# Reshaping a nanobody against V-type ATP synthase subunit F

A glutamate sits on a helix near the end of our target, a negative charge flanked by a glutamine, a valine and a leucine. The target is subunit F of a V-type ATP synthase from Eubacteriales, and the binder is a nanobody. Nobody measured binding here; every structure and outcome came from a prediction model.

The target: MRYKIAAMGRPDEVFPFLQIGIDTFAPEGGNALSRQVAGLVKEGYALFFVSQDCLAKNPALLSSYDHHPSVTIVPIPGLVSEQSLGLERIQSMVEKALGQNIL

The starting nanobody, numbered sequentially along its chain: QVQLQESGGGLVQAGGSLRLSCAASGSISSLIGMGWYRQAPGKLRELVAAIFNSGSITYADSVKGRFTISRDNAKNTVYLQMNSLKAEDTAVYYCNAYDRLGSDLDVYWGQGTQVTVSS

Predicted structure:
């Protein structure tokens, strides 16, 4: 079974994910965000790392997928600078998500 | 394509021990983790243990303290040491592996090995 991984947020928030080859997306505003995520799910994305700022502005996104059988939304920890996440930390975030959300 | 080969299952008395092995081979990109699941008749497949490249290890609550997962990276092999076995541990045990290339995460499954614990 193949999963696709996405990271969503401002360029500075998602750039570390891009550096390890994970697809990154700028979140659309307002009601369009839910449609954007649903479209990506149809394209095969199943694991979404989303910035805390984006989730705070769009709280329904987490609740929409709380009980979804195959889609997981994971908050990116508070990023206070462009240098906050290294390669090892991003890899650990992916691994932790898999260990906590297997199936 | 990645192939997974399990071994080490069998029949054992309650309180006994078994050691499962699973070797990954084939076209591997980057194995970021391997693990064990089990399925008893009439039940859903459940996680038993997983081990990842970071050294992160996860166990199901029902096996903590009795089972130990370990990995030999040079052989792309994962082991499950099962001690103090109980009748409720009877199941088919499946190995799985997580192979990542960029945004793509492929999850592979072995064919399973039967573990039967008699009382």
């Amino acid at each position: 079974m193949r999963y696709k991984i996405a990271a969503m947020g401002r360029p500075d928030e998602v750039f570390p994910f891009l550096q390890i080859g994970i697809d990154t997306f700028a979140p659309e505003g307002g009601n369009a965000l839910s449609r954007q995520v649903a479209g990506l799910v149809k394209e095969g994305y199943a694991l979404f790392f989303v910035s805390q700022d984006c989730l705070a502005k769009n709280p329904a996104l987490l609740s929409s997928y709380d009980h979804h059988p195959s889609v997981t939304i994971v908050p990116i920890p508070g990023l206070v600078s462009e240098q906050s996440l290294g390669l090892e930390r991003i890899q650990s975030m992916v691994e932790k998500a898999l260990g906590q959300n297997i199936l | 394509q990645v192939q997974l080969q399990e071994s080490g299952g069998g029949l054992v008395q309650a309180g006994g021990s078994l050691r499962l092995s699973c070797a990954a081979s084939g076209s591997i990109s980057s194995l970021i983790g391997m693990g064990w699941y089990r399925q008893a008749p009439g039940k859903l497949r459940e996680l038993v243990a997983a081990i990842f490249n970071s050294g992160s290890i996860t166990y199901a609550d029902s096996v903590k303290g009795r089972f130990t997962i370990s990995r030999d990276n040079a052989k792309n092999t994962v082991y499950l040491q099962m001690n103090s076995l109980k009748a409720e541990d009877t199941a088919v045990y499946y190995c799985n592996a997580y192979d990542r290339l960029g945004s793509d995460l492929d999850v592979y499954w072995g064919q399973g090995t039967q573990v039967t614990v008699s009382s």

At the start, the nanobody's CDR3 loop lay along the target's first strand, Met1 to Ile5, while CDR2 met the helix at that glutamate, Glu95.

## Round 1: isoleucine 32 to phenylalanine, serine 54 to tyrosine, serine 103 to arginine

In CDR1, Ile32 grazed the target helix, and in CDR2, Ser54 hydrogen-bonded to Glu95. CDR3's Ser103 bonded to the target's Ile5, Gly21 and Asp23.

With these substitutions installed, the nanobody was predicted to be a far inferior binder. No reliable pose emerged, and any of the larger side chains could have been responsible.

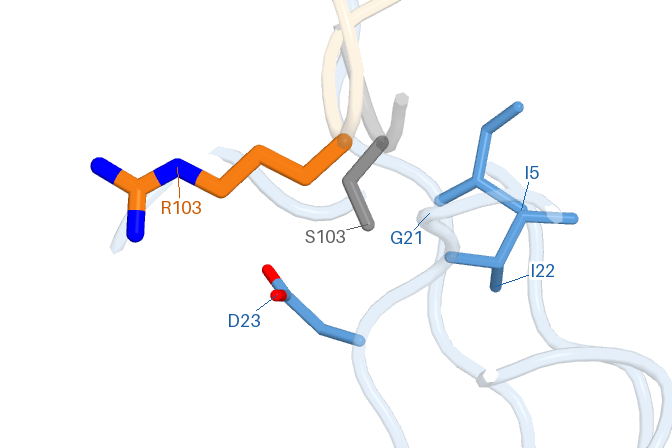
Serine 103 to arginine, with the old side chain gray, the new one orange, and target Ile5, Gly21, Ile22 and Asp23 blue. Only one of the repeated predictions is pictured each time, with dashes for its possible hydrogen bonds; a bond that most other predictions lack is treated as absent in the text.

## Round 2: phenylalanine 52 to tryptophan, threonine 58 to tyrosine, serine 103 to arginine

CDR2's Phe52 rested against the target's Glu95, Leu98 and Gly99, and Thr58 brushed Gly99. Ser103 held the bonds we just saw.

Introducing this trio sharply lowered predicted binding, and the model could not place the nanobody with confidence. Arg103 was the common suspect, though it had not been isolated.

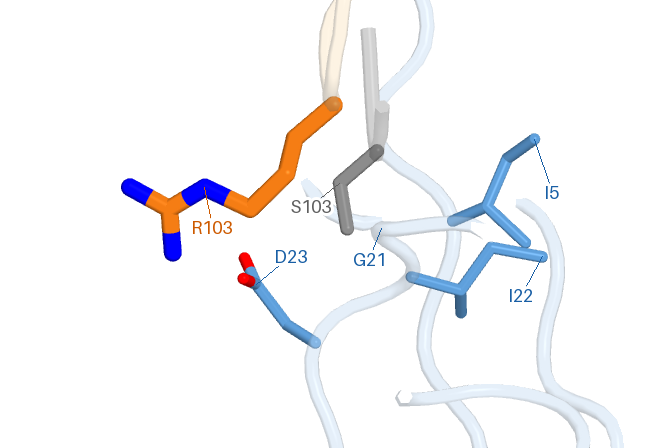
Serine 103 to arginine, overlaid on the earlier pose, beside target Ile5, Gly21, Ile22 and Asp23.

## Round 3: isoleucine 32 to lysine, glycine 102 to asparagine, valine 107 to tryptophan

Ile32 skimmed the helix, and CDR3's Gly102 skimmed the target loop from Ile20 to Ile22. Val107 paired its backbone with the target's Met1 and leaned on Tyr3.

When these went ahead, the starting design remained much the better binder in the model. The variant had no dependable pose, so the cause stayed open.

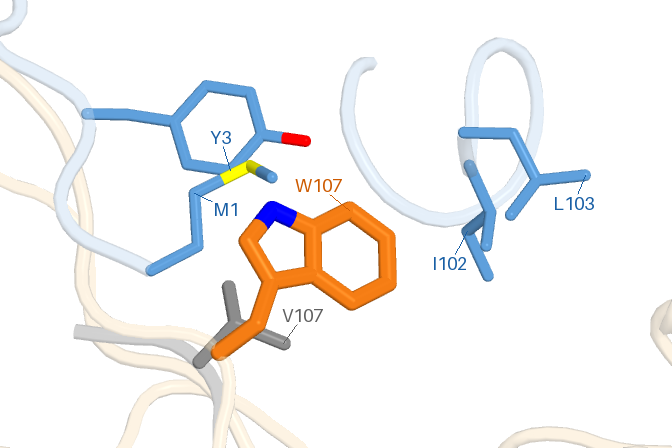
Valine 107 to tryptophan, overlaid on the earlier pose, near target Met1, Tyr3, Ile102 and Leu103.

## Round 4: serine 103 to threonine

Ser103 bonded through its backbone to the target's Ile5 and Gly21, and through its hydroxyl to Ile5 and Asp23.

Under this substitution, predicted affinity went down steeply, and the pose became uncertain. Threonine keeps the hydroxyl and adds only a methyl group, so the site probably had little room to spare.

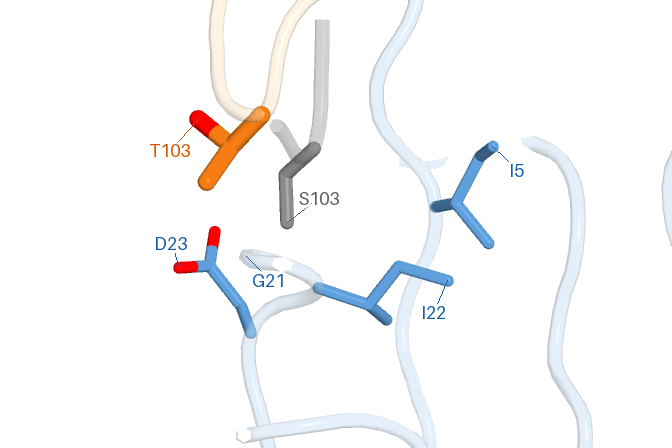
Serine 103 to threonine beside target Ile5, Gly21, Ile22 and Asp23.

## Round 5: arginine 100 to leucine

CDR3's Arg100 hydrogen-bonded to the backbone of the target's Ile20.

According to the prediction, the leucine variant bound better, and it became the best design so far. Leu100 only brushed the target's Ile5 and Val94, but these greasy surroundings may have suited it better than a charge. Elsewhere, the nanobody's framework Leu47 gained contact with target Gly99 and Asn101, while its Asp104 lost a salt bridge to Arg2.

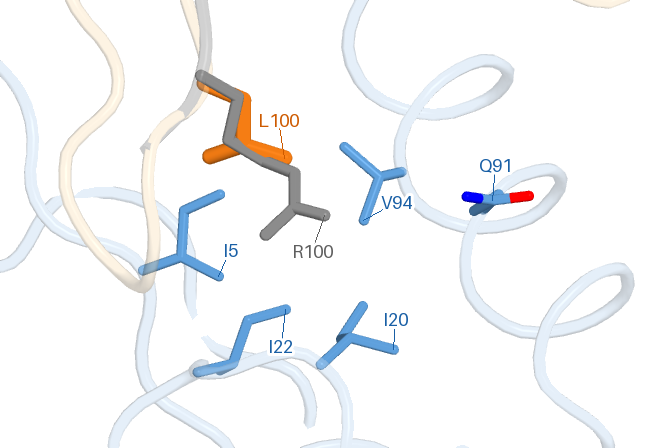
Arginine 100 to leucine among target Ile5, Ile20, Ile22, Gln91 and Val94.

## Round 6: tyrosine 98 to tryptophan

CDR3's Tyr98 lay against the target's Leu98 and Leu103.

With tryptophan installed, the design was an inferior binder in the model. The new ring kept Leu98 but lost Leu103, and the nanobody's Asp104 slipped off Arg2. Perhaps the larger ring fitted this pose poorly.

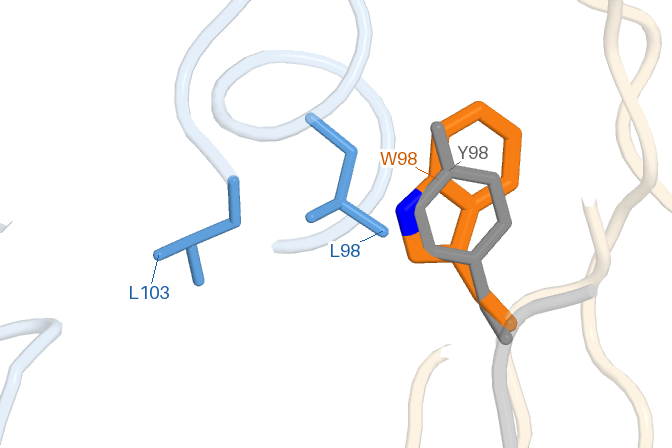
Tyrosine 98 to tryptophan beside target Leu98 and Leu103.

## Round 7: tyrosine 98 to tryptophan, leucine 101 to isoleucine, aspartate 104 to isoleucine

Within CDR3, Tyr98 touched those same target leucines, Leu101 had no lasting partner, and Asp104 rested on the target's Arg2.

Introducing all three lowered predicted binding. Ile104 reached both Arg2 and Lys4, and Ile101 found no steady partner. The nanobody's Tyr37, Trp98, Val107 and Trp109 all lacked the earlier contact with target Leu103, which may have outweighed the gain.

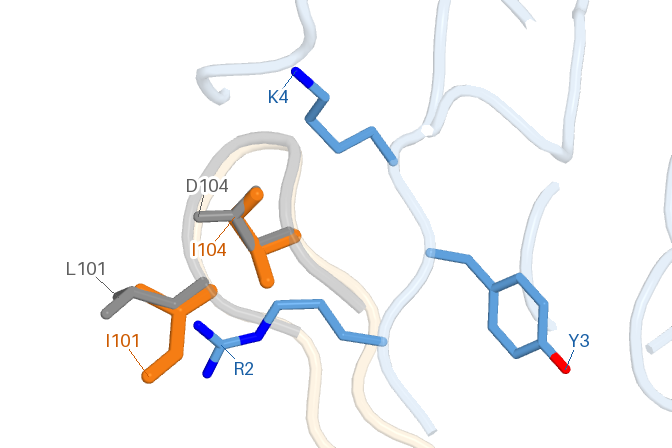
Aspartate 104 to isoleucine and leucine 101 to isoleucine, with target Arg2, Tyr3 and Lys4.

## Round 8: phenylalanine 52 to tyrosine

Phe52 sat against the target's Glu95 and Leu98.

Once this went ahead, the best design so far was predicted to be by far the better binder. The variant had no trustworthy pose; possibly the added hydroxyl could not be accommodated with the nanobody seated this way.

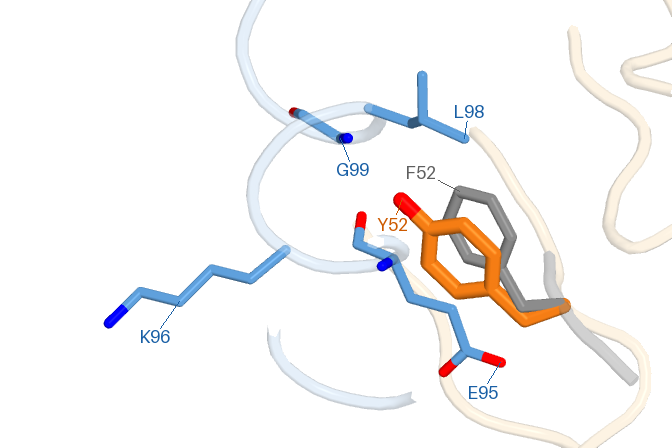
Phenylalanine 52 to tyrosine, overlaid on the earlier pose, near target Glu95, Lys96, Leu98 and Gly99.

## Round 9: aspartate 104 to isoleucine

Asp104 lay against the target's Arg2.

Under this substitution alone, computed affinity went down. Ile104 again reached Arg2 and Lys4, but the nanobody's Tyr37 lost target Leu103 and its Leu47 lost Asn101. The cost seemed to lie in these distant framework contacts.

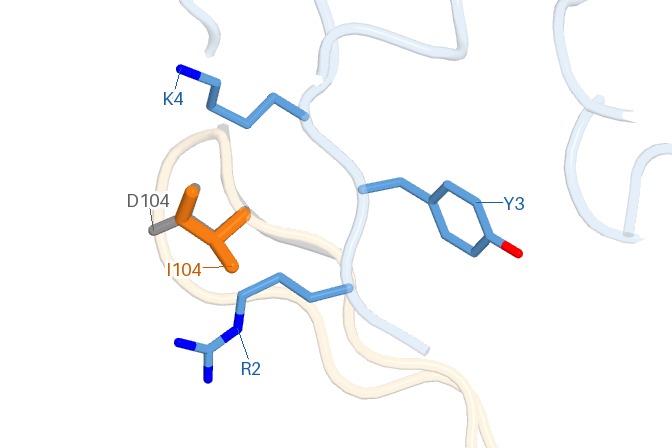
Aspartate 104 to isoleucine beside target Arg2, Tyr3 and Lys4.

## Round 10: phenylalanine 52 to tyrosine, tyrosine 98 to tryptophan, leucine 101 to isoleucine

Phe52 touched the target's Glu95 and Leu98, Tyr98 touched its Leu98 and Leu103, and Leu101 had no steady contact.

According to the prediction, this variant bound better, and it was carried forward. The nanobody shifted: Tyr52 hydrogen-bonded to Glu95 and met Gln91, while Trp98 settled on Gln91 and Val94. Framework Tyr37 traded target Leu103 for Leu98, Gly99 and the Glu95 backbone. Ile101 remained unengaged.

Each aromatic substitution had fared badly alone, so their value apparently depended on the combination and its new pose.

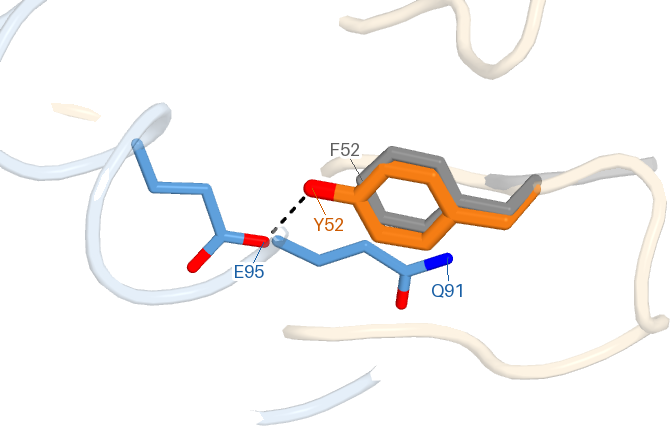
Phenylalanine 52 to tyrosine, with the old binder overlaid on the new pose, beside target Gln91 and Glu95.

## Round 11: tyrosine 52 to arginine, aspartate 104 to glycine, aspartate 106 to valine

Tyr52 engaged the target's Gln91 and Glu95. Both CDR3 aspartates touched its Arg2, Asp106 through a salt bridge.

With these installed, the nanobody was modelled as a far inferior binder, without a credible pose. Removing both acids beside Arg2 was a plausible cause, but the substitutions were not separated.

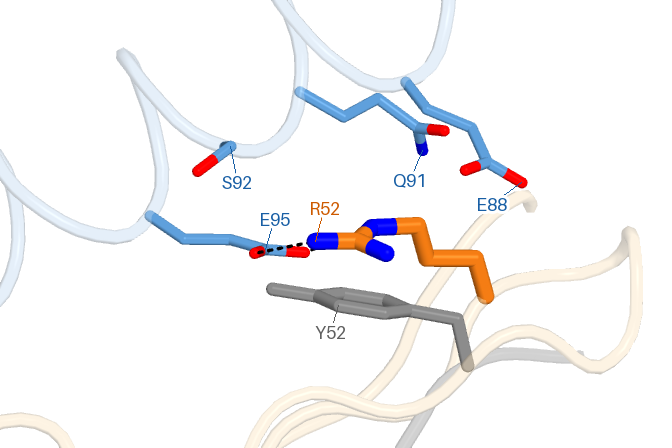
Tyrosine 52 to arginine near target Glu88, Gln91, Ser92 and Glu95.

## Round 12: aspartate 104 to isoleucine

Asp104 still rested on the target's Arg2, now in the shifted pose.

Introducing isoleucine raised predicted binding, and the substitution was kept. Ile104 spanned Arg2 and Lys4, whose long carbon chains can support a hydrophobic neighbour, and the nanobody's Ile32 gained target Gln91. The local contacts matched round 9, but this time the framework lost nothing, which may explain the reversal.

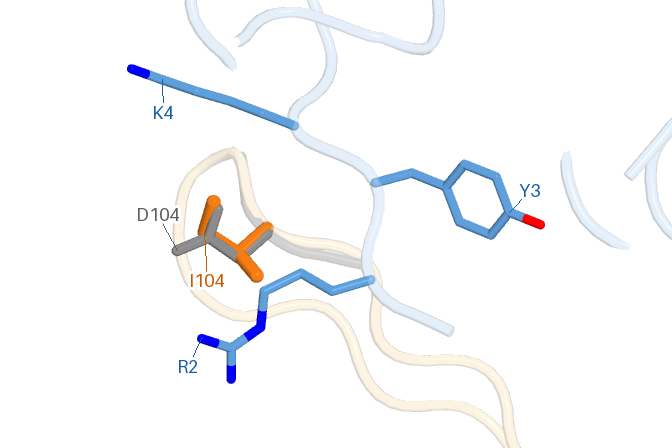
Aspartate 104 to isoleucine against target Arg2, Tyr3 and Lys4.

## Round 13: leucine 31 to isoleucine, tyrosine 52 to phenylalanine, threonine 58 to serine

CDR1's Leu31 had no stable contact. Tyr52 and Thr58 both hydrogen-bonded to the target's Glu95, and Tyr52 also touched Gln91.

When these went ahead, the best design so far remained much the stronger predicted binder. The pose moved, returning Phe52 to target Glu95, Leu98 and Gly99 and putting Ser58 on Gly99; Ile31 stayed unengaged. The nanobody's Ser54 picked up Glu95, but Tyr37 lost its hold on the helix. Losing the bonds from positions 52 and 58 may have undone the newer arrangement.

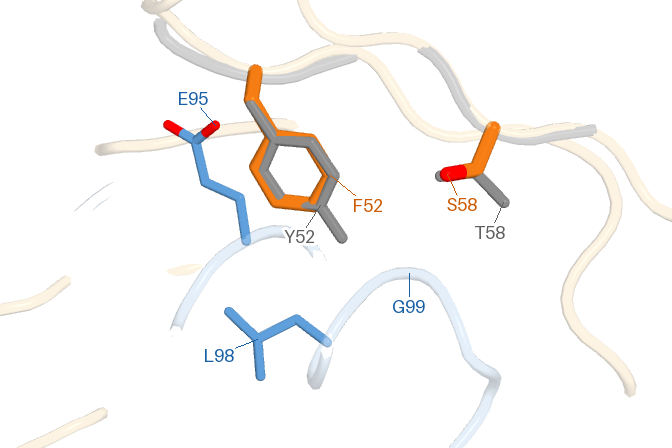
Tyrosine 52 to phenylalanine and threonine 58 to serine, with the old binder overlaid on the new pose, near target Glu95, Leu98 and Gly99.

## Round 14: isoleucine 32 to leucine, tyrosine 52 to arginine, isoleucine 104 to phenylalanine

Ile32 and Tyr52 touched the target's Gln91, Tyr52 bonded to Glu95, and Ile104 covered Arg2 and Lys4.

Under these substitutions, computed affinity went up, giving a new best design so far. Arg52 formed a salt bridge with Glu95, though Thr58 let go of it. Leu32 reached target Leu87, and its backbone, along with the nanobody's Asn53, bonded to Gln91. Phe104 kept Arg2 and Lys4, and aromatic rings generally suit such cations.

No single substitution could claim the credit, but Arg52 was evidently tolerable, strengthening the suspicion about the lost acids in round 11.

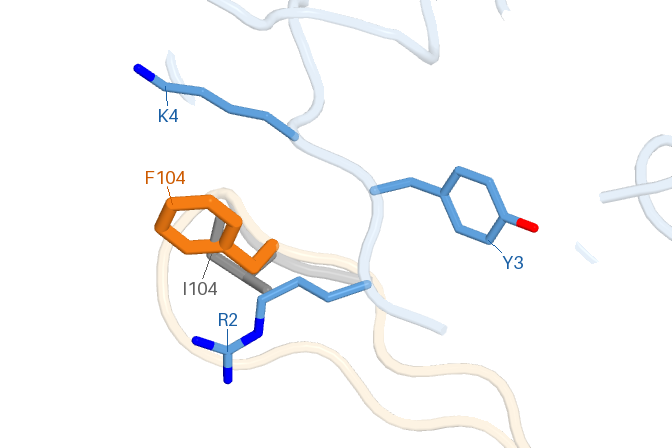
Isoleucine 104 to phenylalanine beside target Arg2, Tyr3 and Lys4.

## Round 15: serine 103 to alanine

Ser103 still bonded to the target's Ile5, Gly21 and Asp23, and now also touched Ile22.

According to the prediction, the alanine variant bound worse. Only the backbone pairing with Ile5 survived. Taken with the threonine result, this suggested a site needing both a hydroxyl and a small side chain.

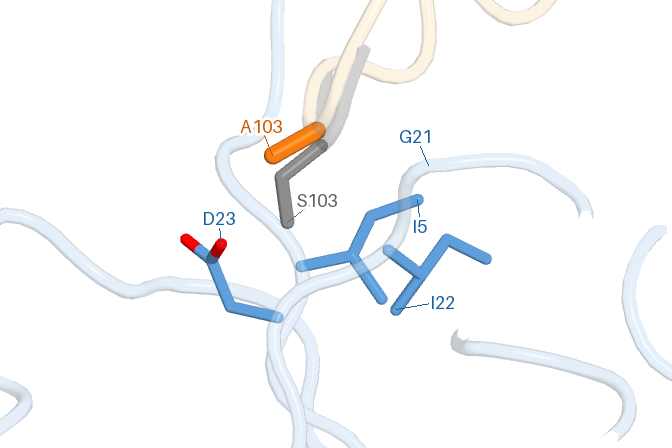
Serine 103 to alanine beside target Ile5, Gly21, Ile22 and Asp23.

## Round 16: leucine 100 to glycine, isoleucine 101 to tryptophan, aspartate 106 to glutamate

Leu100 lightly touched the target's Ile5, Ile20, Ile22 and Ile90. Ile101 grazed Arg2, with which Asp106 formed a salt bridge.

With these installed, the design was predicted to be a far inferior binder. Gly100 had no steady contact, Glu106 kept the bridge, and Trp101 spread across target Ile20, Ile22, Leu87, Ile90 and Gln91. However, Ser103 lost Ile22 and its side-chain bond to Ile5, and Leu32 lost Leu87. The loop may have been distorted, although the contacts do not fully explain so large a drop.

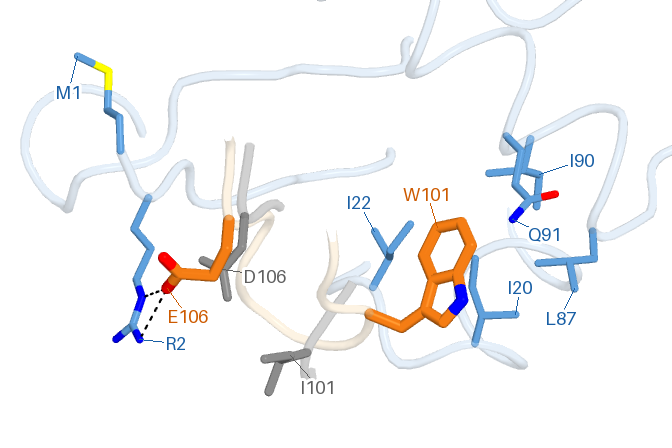
Isoleucine 101 to tryptophan and aspartate 106 to glutamate, with target Met1, Arg2, Ile20, Ile22, Leu87, Ile90 and Gln91.

## What this target wants

The best design overall came from round 14. It had a confidently modelled interface and was predicted to bind far better than the start.

Its sequence: QVQLQESGGGLVQAGGSLRLSCAASGSISSLLGMGWYRQAPGKLRELVAAIRNSGSITYADSVKGRFTISRDNAKNTVYLQMNSLKAEDTAVYYCNAWDLIGSFLDVYWGQGTQVTVSS

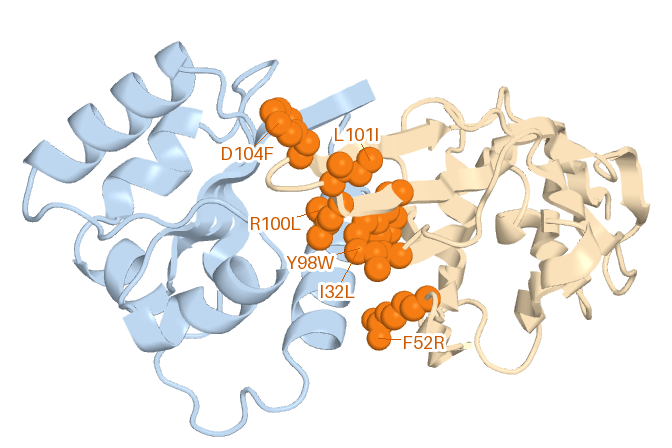
The whole final complex, with the target pale blue, the binder pale orange, and side chains differing from the start as orange spheres.

Along the target's first strand, the predictions favored backbone pairing from the nanobody's Ser103, Leu105 and Val107, with serine itself at 103. They favored leucine over arginine at 100, and the best design met target Arg2 with an acid at 106 and a hydrophobic ring at 104.

On the helix, they favored a partner for Glu95 at position 52, either tyrosine's hydroxyl or arginine's charge. Around it, Leu32 and Asn53 engaged target Gln91, while Tyr37, Trp98 and Trp109 covered target Leu98.

The predictions argued against enlarging Ser103 or removing its hydroxyl and, less certainly, against leaving Arg2 without an acid. They also warned against judging a side chain apart from its pose: Tyr52, Trp98 and Ile104 each lowered predicted binding alone in the earlier arrangement, yet each belonged to an improved design in the later one.